Reading the interface of a minibinder for proteasome assembly chaperone 3

A phenylalanine sits in a loop of our target, followed directly by two aspartates and an arginine, so an oily ring lies beside a run of charges. The target is proteasome assembly chaperone 3 from Trichosporonaceae, or possibly one domain of it.

Target sequence: MSLLEESFDAPAPAPAPLPAAPPAPIQTFSLRREIGGLPTELLIQSFDDRILIVVTQSGKVGCLTQASLPQVHQLLAPPSSAPSDAQLAALPPPPASIALTPLLGSPPDAALHDLYVSQIATLVWWALQLAHAPRRAVVVGLALKNIGDGVTDEQRTRFGGVMDMVAAWPGPL

Our 64-residue starting binder: GLTEEEAKEKYAKEYGVKEFTEIIVLNKKGKYAVFYQAEDVELYFVFYFDKDDYYDDKRIYQIN

Predicted starting complex, target first:
Amino acid sequence: MSLLEESFDAPAPAPAPLPAAPPAPIQTFSLRREIGGLPTELLIQSFDDRILIVVTQSGKVGCLTQASLPQVHQLLAPPSSAPSDAQLAALPPPPASIALTPLLGSPPDAALHDLYVSQIATLVWWALQLAHAPRRAVVVGLALKNIGDGVTDEQRTRFGGVMDMVAAWPGPL
Amino acid sequence: GLTEEEAKEKYAKEYGVKEFTEIIVLNKKGKYAVFYQAEDVELYFVFYFDKDDYYDDKRIYQIN
């Protein structure tokens, strides 16, 4: 029962079709899914200088980290694989040259955190490249629920589920 | 609309925030968003502005 109550459209009745929305100031993509039984929310906002992406499982931001990659560094395409599988989709490999800058917070597992941020940022950069949009630094807000000790299958499911959500972003409009 | 300081005062009063700490500013052609930490109430705020006016759109997240 975290902050989800404030993240919901507050006590709205069953929605009628919304009228044409007023102009939004910032292009926004959002997605909600359940991953391993945990409600997971994604928000991506596209700015001129950065992409903001927040992935949260309890309405929390947790840690903020900026990921940077020079424009000259070319991304490798994801490896081709069988179209449908129940495991992780083929993901573009994160470049070793990604610079991670902590902005706020201390992750409980720095190596796991850095893996998530690097892969999330690489997916964002890949989407920008496909859209012929300029590469920007990615500010990643990441707050995943503590799954507890040594649950490797749940960790794999969560990682894959999160990356599937990020990969659903169609890129900047 | 509200200025950035007026928006901060409004939501400080509403949520009981004593201090906002600016973390990062994100920019788009005269629009910007400011990510604030409000550690005394354990919240993060993201406020959205258009040419120094508060857009009256915000997101509030718990710290932990």

Every structure and binding outcome here is computed, and none is measured. Each variant mutates the best binder so far, which we call the baseline.

Binder Leu26 rests against target Phe47, Arg50 and Leu52. Would you expect Leu26Ser to destabilise the complex?

Result: Yes, it is likely greatly destabilised. No reliable pose emerges, probably because small, polar serine cannot cover this oily patch.

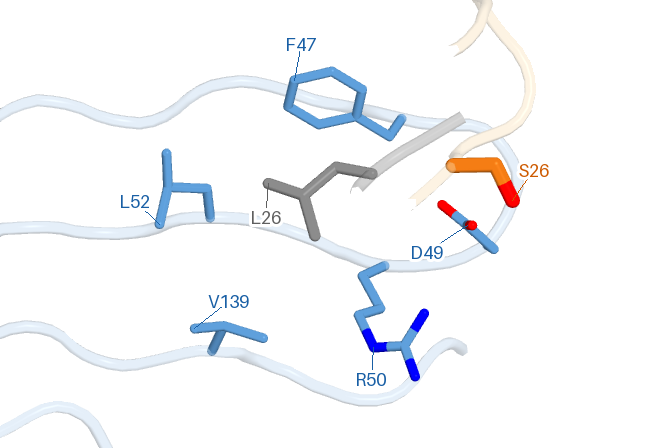
Leu26Ser laid onto the earlier pose, with the old side chain gray, the new one orange, and target Phe47, Arg50 and Leu52 blue. Each close-up shows one of several predicted models, with close polar atoms joined by dashes; a bond that most other predictions lack is treated as absent in the text.

Binder Phe35 touches target Leu64. Does Phe35Tyr make this a weaker binder?

Result: Yes, it is predicted to be far weaker, with no convincing placement. The added hydroxyl may be costly to bury among hydrophobic side chains.

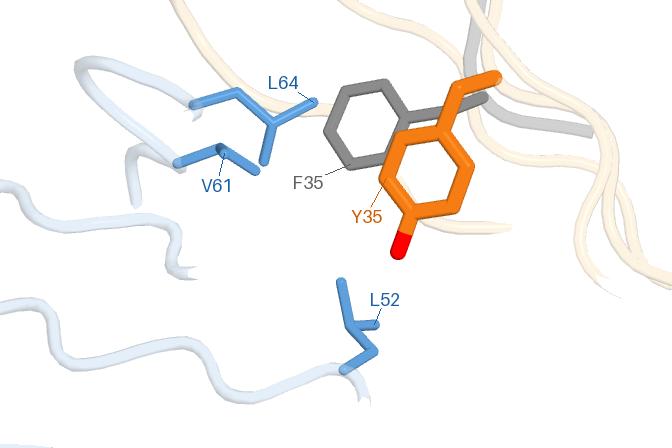
Phe35Tyr beside target Leu52, Val61 and Leu64.

Binder Asn27 pairs backbones with target Asp48 and hydrogen-bonds to Asp49. We need a binder at least as good as the baseline. Does Asn27Arg clear that bar?

Result: Yes, it is predicted to surpass it, and we keep it. The Asp48 pairing survives while the Asp49 contacts drop away, so the benefit may come from general attraction to the two aspartates.

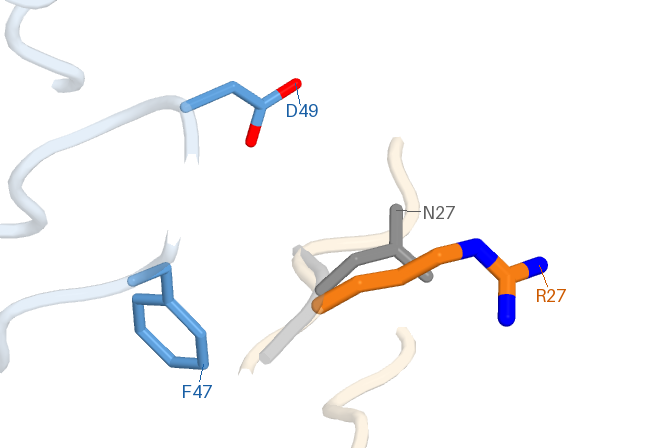
Asn27Arg beside target Phe47 and Asp49.

Binder Tyr61 lies against target Val54 and Val61. Would you expect Tyr61Leu to destabilise the complex?

Result: Yes, it is likely destabilised. Leucine reaches only Val61, the pose shifts, and binder Gln62 loses its backbone pairing. The ring's reach seems to matter.

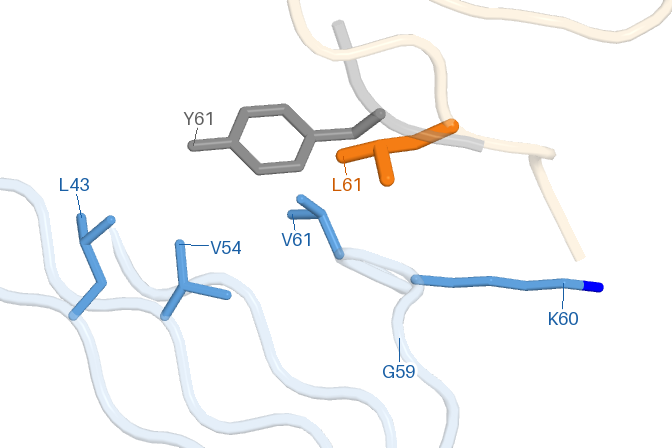
Tyr61Leu beside target Val54, Lys60 and Val61.

Binder Ile24, in the first strand, leans on target Arg50. Does Ile24Pro weaken binding?

Result: Yes, predicted binding is much weaker, and no pose can be trusted. Proline, lacking a backbone NH, probably disrupts the strand.

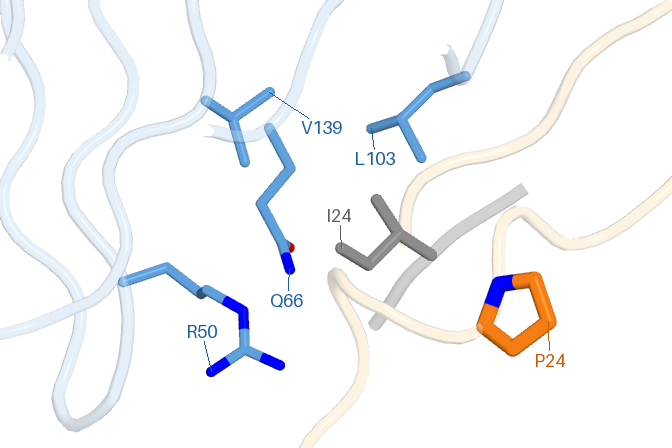
Ile24Pro beside target Arg50, Gln66 and Leu103.

Binder Tyr44, in the third strand, contacts target Val61 and Leu104. Does Tyr44Leu at least match the baseline?

Result: Yes, it is predicted to surpass it by far, and becomes the baseline. Leucine keeps both partners, and binder Tyr61 gains target Lys60. A smaller, nonpolar side chain may fit better, though the contacts hardly explain so large a gain.

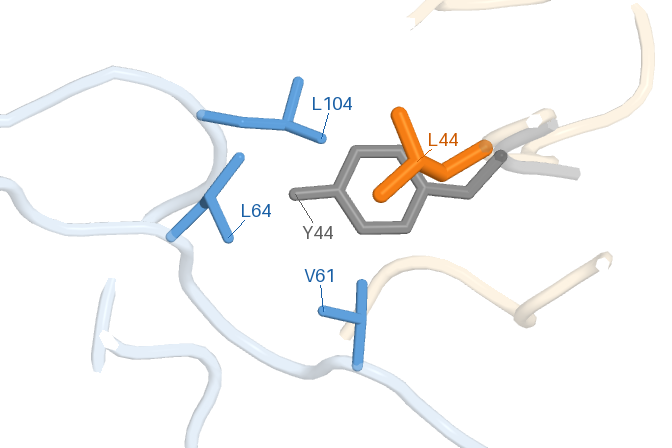
Tyr44Leu beside target Val61, Leu64 and Leu104.

Binder Gln62 touches target Lys60 and pairs backbones with Val61. Would you expect Gln62Pro to destabilise the complex?

Result: Yes, it is likely destabilised. Both contacts persist, but binder Tyr61 loses target Val54, suggesting that proline distorts the fourth strand.

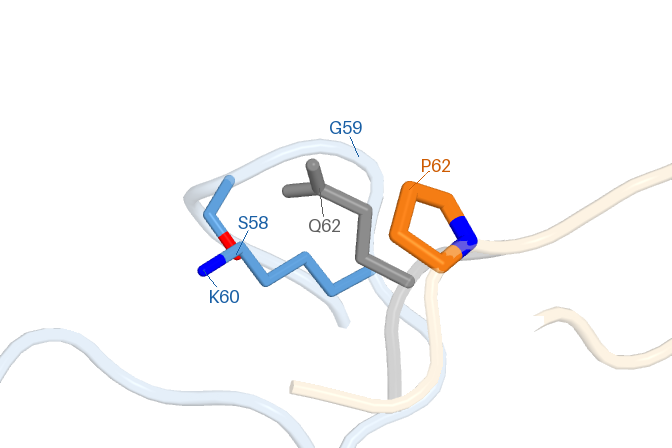
Gln62Pro beside target Ser58, Gly59 and Lys60.

Binder Leu26 now meets target Phe47 and Arg50, while binder Gln62 still meets target Lys60 and Val61. Does Leu26Phe/Gln62Tyr make a weaker binder?

Result: Yes, it is modelled as weaker. Phenylalanine adds target Leu52 and Val139, and tyrosine preserves glutamine's contacts, but binder Tyr61 loses Lys60. Crowding is possible, though we cannot single out either mutation.

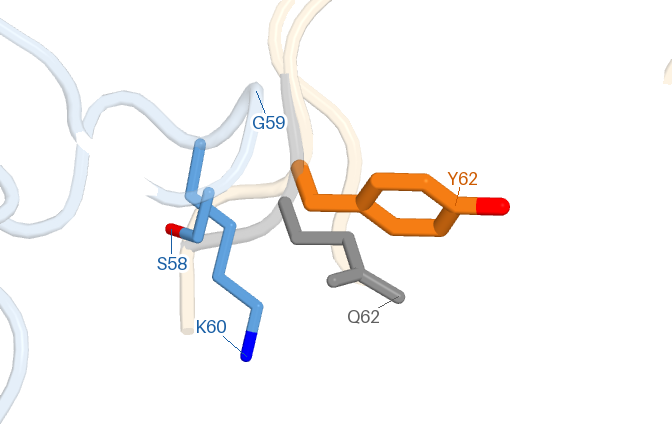
Gln62Tyr beside target Ser58, Gly59 and Lys60.

With Leu44 in the binder, its Tyr61 spans target Val54, Lys60 and Val61. Does Tyr61Leu hold its own against this baseline?

Result: No, it is predicted to fall short. Only the Val61 contact remains, again suggesting that leucine is too short.

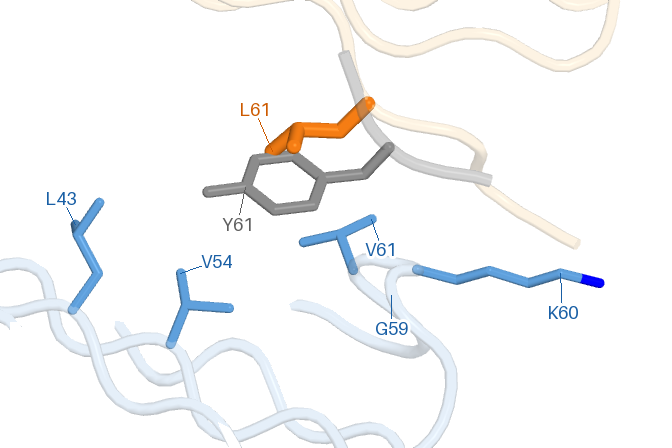
Tyr61Leu beside target Val54, Lys60 and Val61.

Binder Ile24 now just grazes target Arg50, Gln66, Leu103 and Val139. Would you expect Ile24Val to destabilise the complex?

Result: No, stability likely stays about the same, and we retain isoleucine. Valine brushes only Arg50, but presumably supports the strand equally well, since both residues are beta-branched.

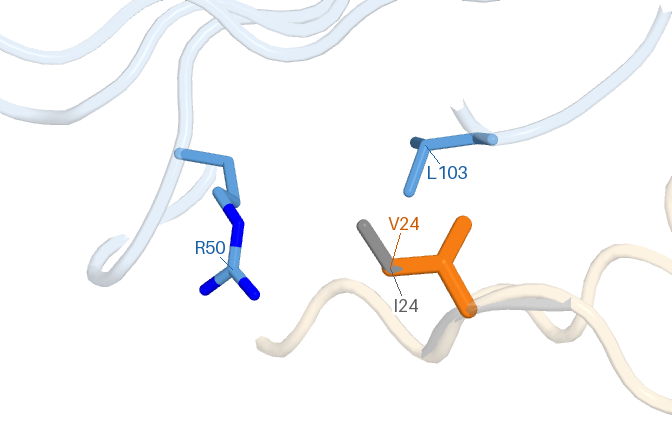
Ile24Val beside target Arg50 and Leu103, with the old binder laid onto the new pose.

Binder Phe35, in the second strand, now sits against target Leu52 and Leu64. Does Phe35Leu weaken binding?

Result: No, predicted binding is stronger, and we carry it forward. Leucine keeps Leu64, binder Leu26 picks up Leu52, and binder Gln62 adds a backbone bond to target Gly59. Less bulk may let the surfaces settle together.

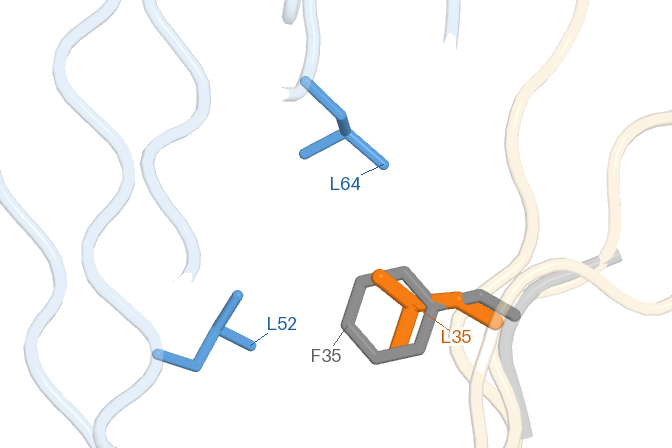
Phe35Leu beside target Leu52 and Leu64.

Binder Ala33 nestles against target Phe47. Is the Ala33Gln variant at least as good as the baseline?

Result: No, it is computed to fall short. Glutamine keeps Phe47 and hydrogen-bonds to target Gln45, but the pose shifts and the binder loses contacts with target Pro25, Ile26 and Asp49 while gaining others. There is probably little room here.

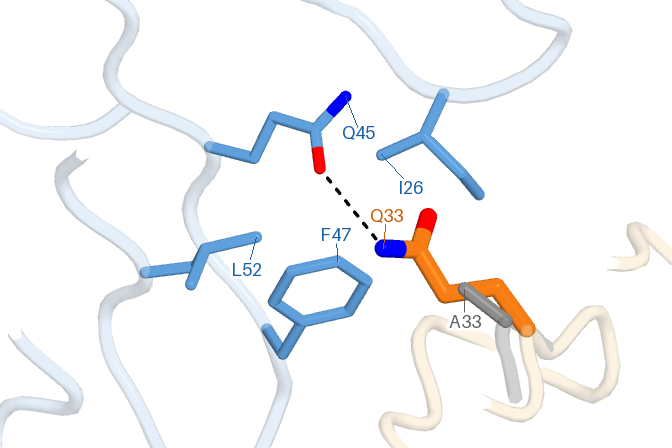
Ala33Gln beside target Ile26, Gln45 and Phe47.

Binder Val46 and Asp56 make no consistent contact with the target. Would you expect Val46Ile/Asp56Leu to destabilise the complex?

Result: No, it is likely stabilised, and both mutations join the baseline. Ile46 skims target Leu52, Leu56 rests on target Pro25, and binder Lys28 and Lys31 gain hydrogen bonds to the target backbone. Extra hydrophobic cover plausibly helps, but neither mutation can be credited alone.

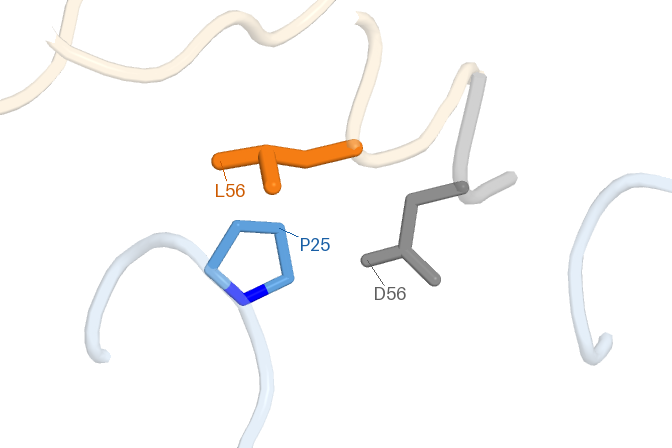
Asp56Leu beside target Pro25.

Binder Leu26 again covers target Phe47, Arg50 and Leu52. Does Leu26Met make a weaker binder?

Result: No, predicted binding is essentially unchanged, and leucine stays. Methionine reaches the same residues, apparently supplying similar hydrophobic bulk.

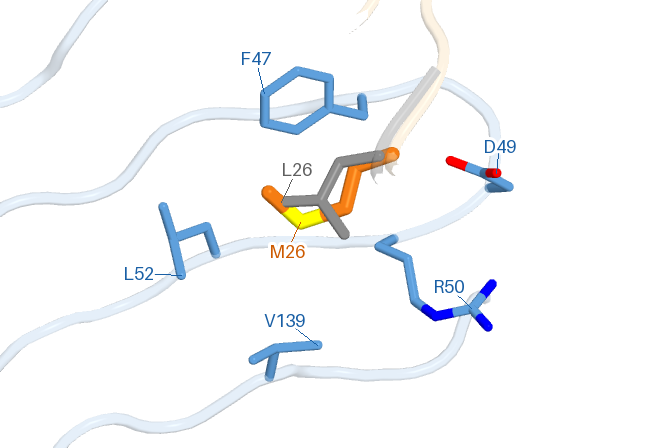
Leu26Met beside target Phe47, Arg50 and Leu52.

Binder Ile24 still has only glancing contact with target Arg50, Gln66, Leu103 and Val139. Does Ile24Tyr clear the bar set by the baseline?

Result: No, it is predicted to fall short. Tyrosine hydrogen-bonds to Arg50 and Gln66 and presses against Arg50 and Val139, while binder Ile23 loses target Leu104. Accommodating the ring may cost more than the new bonds repay.

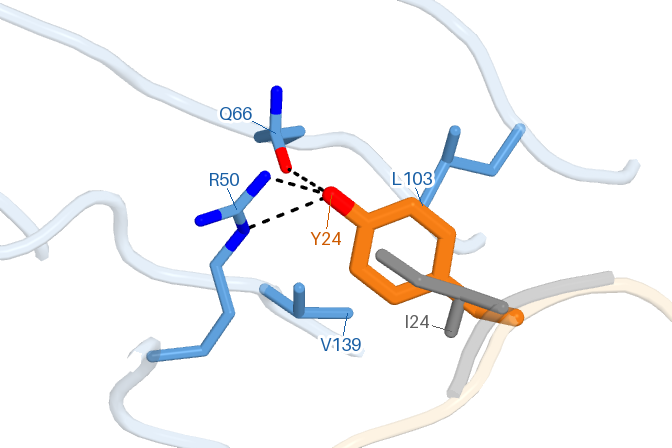
Ile24Tyr beside target Arg50, Gln66 and Val139.

Binder Lys31 lies along target Pro25 and Ile26, hydrogen-bonding to the proline's backbone. Would you expect Lys31Ala to destabilise the complex?

Result: No, stability likely stays much the same, and we keep lysine. Alanine touches both residues without the hydrogen bond, which suggests that bond contributes little.

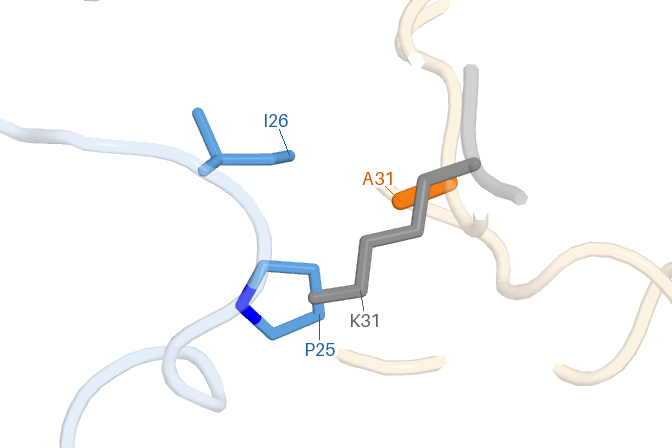
Lys31Ala beside target Pro25 and Ile26.

Binder Gln37 contacts target Leu104. Does Gln37Met weaken binding?

Result: No, modelled binding is about the same, so glutamine remains. Methionine also meets Leu104, and either long side chain seems adequate.

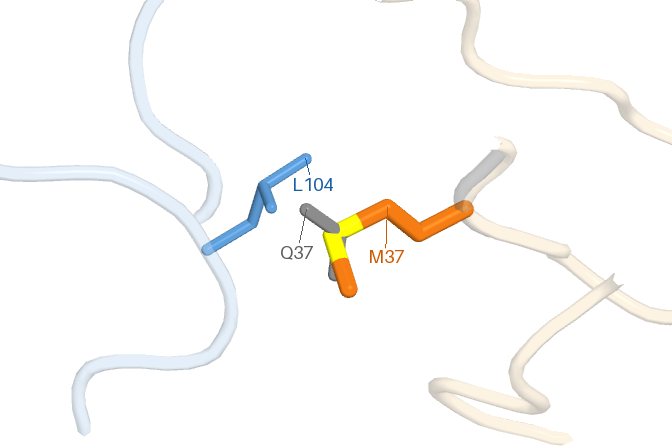
Gln37Met beside target Leu104.

Binder Ile24 brushes the target around Arg50, and binder Leu56 covers target Pro25. Does Ile24Val/Leu56Val measure up to the baseline?

Result: Yes, it is predicted to roughly match it, and the baseline stands. Val24 meets Arg50 and Val56 keeps Pro25. Some contacts elsewhere lapse, but the smaller hydrophobic pair appears sufficient.

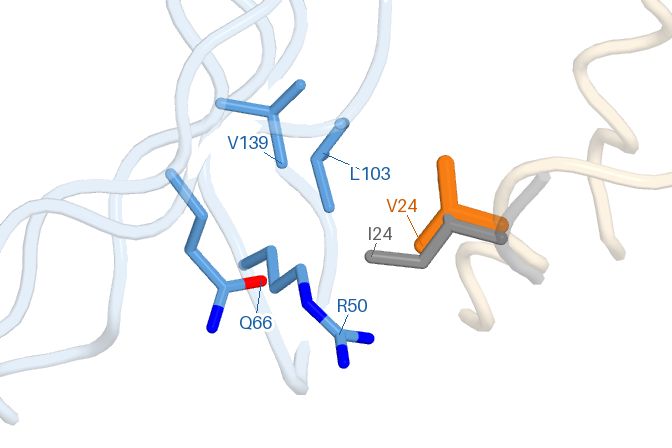
Ile24Val beside target Arg50, Gln66 and Leu103.

Binder Arg59 lies against target Leu43. Would you expect Arg59Ile to destabilise the complex?

Result: No, stability likely changes little, and arginine stays. Isoleucine only grazes target Leu43 and Gln45, and binder Ile63 loses its backbone bond to target Gly62, so neither the packing nor that bond seems decisive.

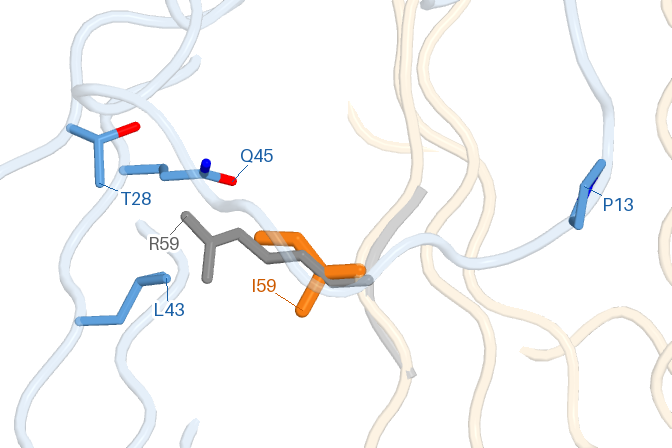
Arg59Ile beside target Thr28, Leu43 and Gln45.

The best design overall carries Asn27Arg/Phe35Leu/Tyr44Leu/Val46Ile/Asp56Leu and is predicted to bind far better than the start, with a confidently modelled interface.

Final sequence: GLTEEEAKEKYAKEYGVKEFTEIIVLRKKGKYAVLYQAEDVELLFIFYFDKDDYYLDKRIYQIN

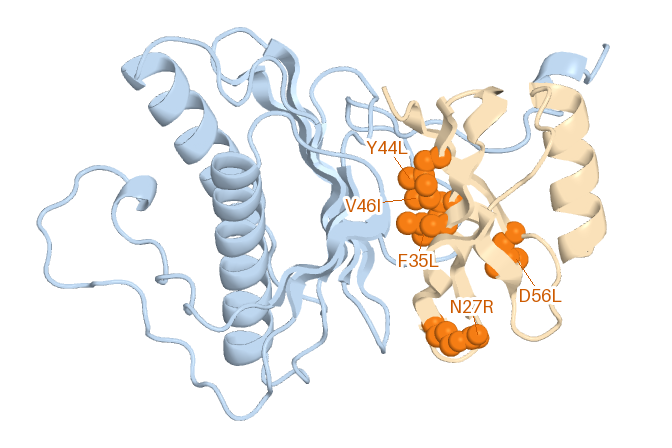
The final complex, with the target pale blue, the binder pale orange, and side chains that differ from the start as orange spheres.

So what does this target want? The predictions favor a sheet that pairs backbones in two places: binder Arg27 with target Asp48, where positive charge seems welcome, and binder Gln62 and Ile63 with target Gly59, Val61 and Gly62. In between, they favor leucine or methionine at binder position 26 and a small alanine at 33, both against target Phe47. Leucines are preferred to the aromatic residues tried at binder positions 35 and 44, near target Leu64, whereas binder position 61 prefers tyrosine, which reaches target Val54.

Elsewhere on the binder, the predictions favor isoleucine or valine at 24, and Ile46 together with a hydrophobic residue at 56, while 31, 37 and 59 tolerate the changes tried. They argue against proline at 24 or 62, serine at 26, glutamine at 33, and tyrosine at 24 or 35, even where such a mutation adds hydrogen bonds.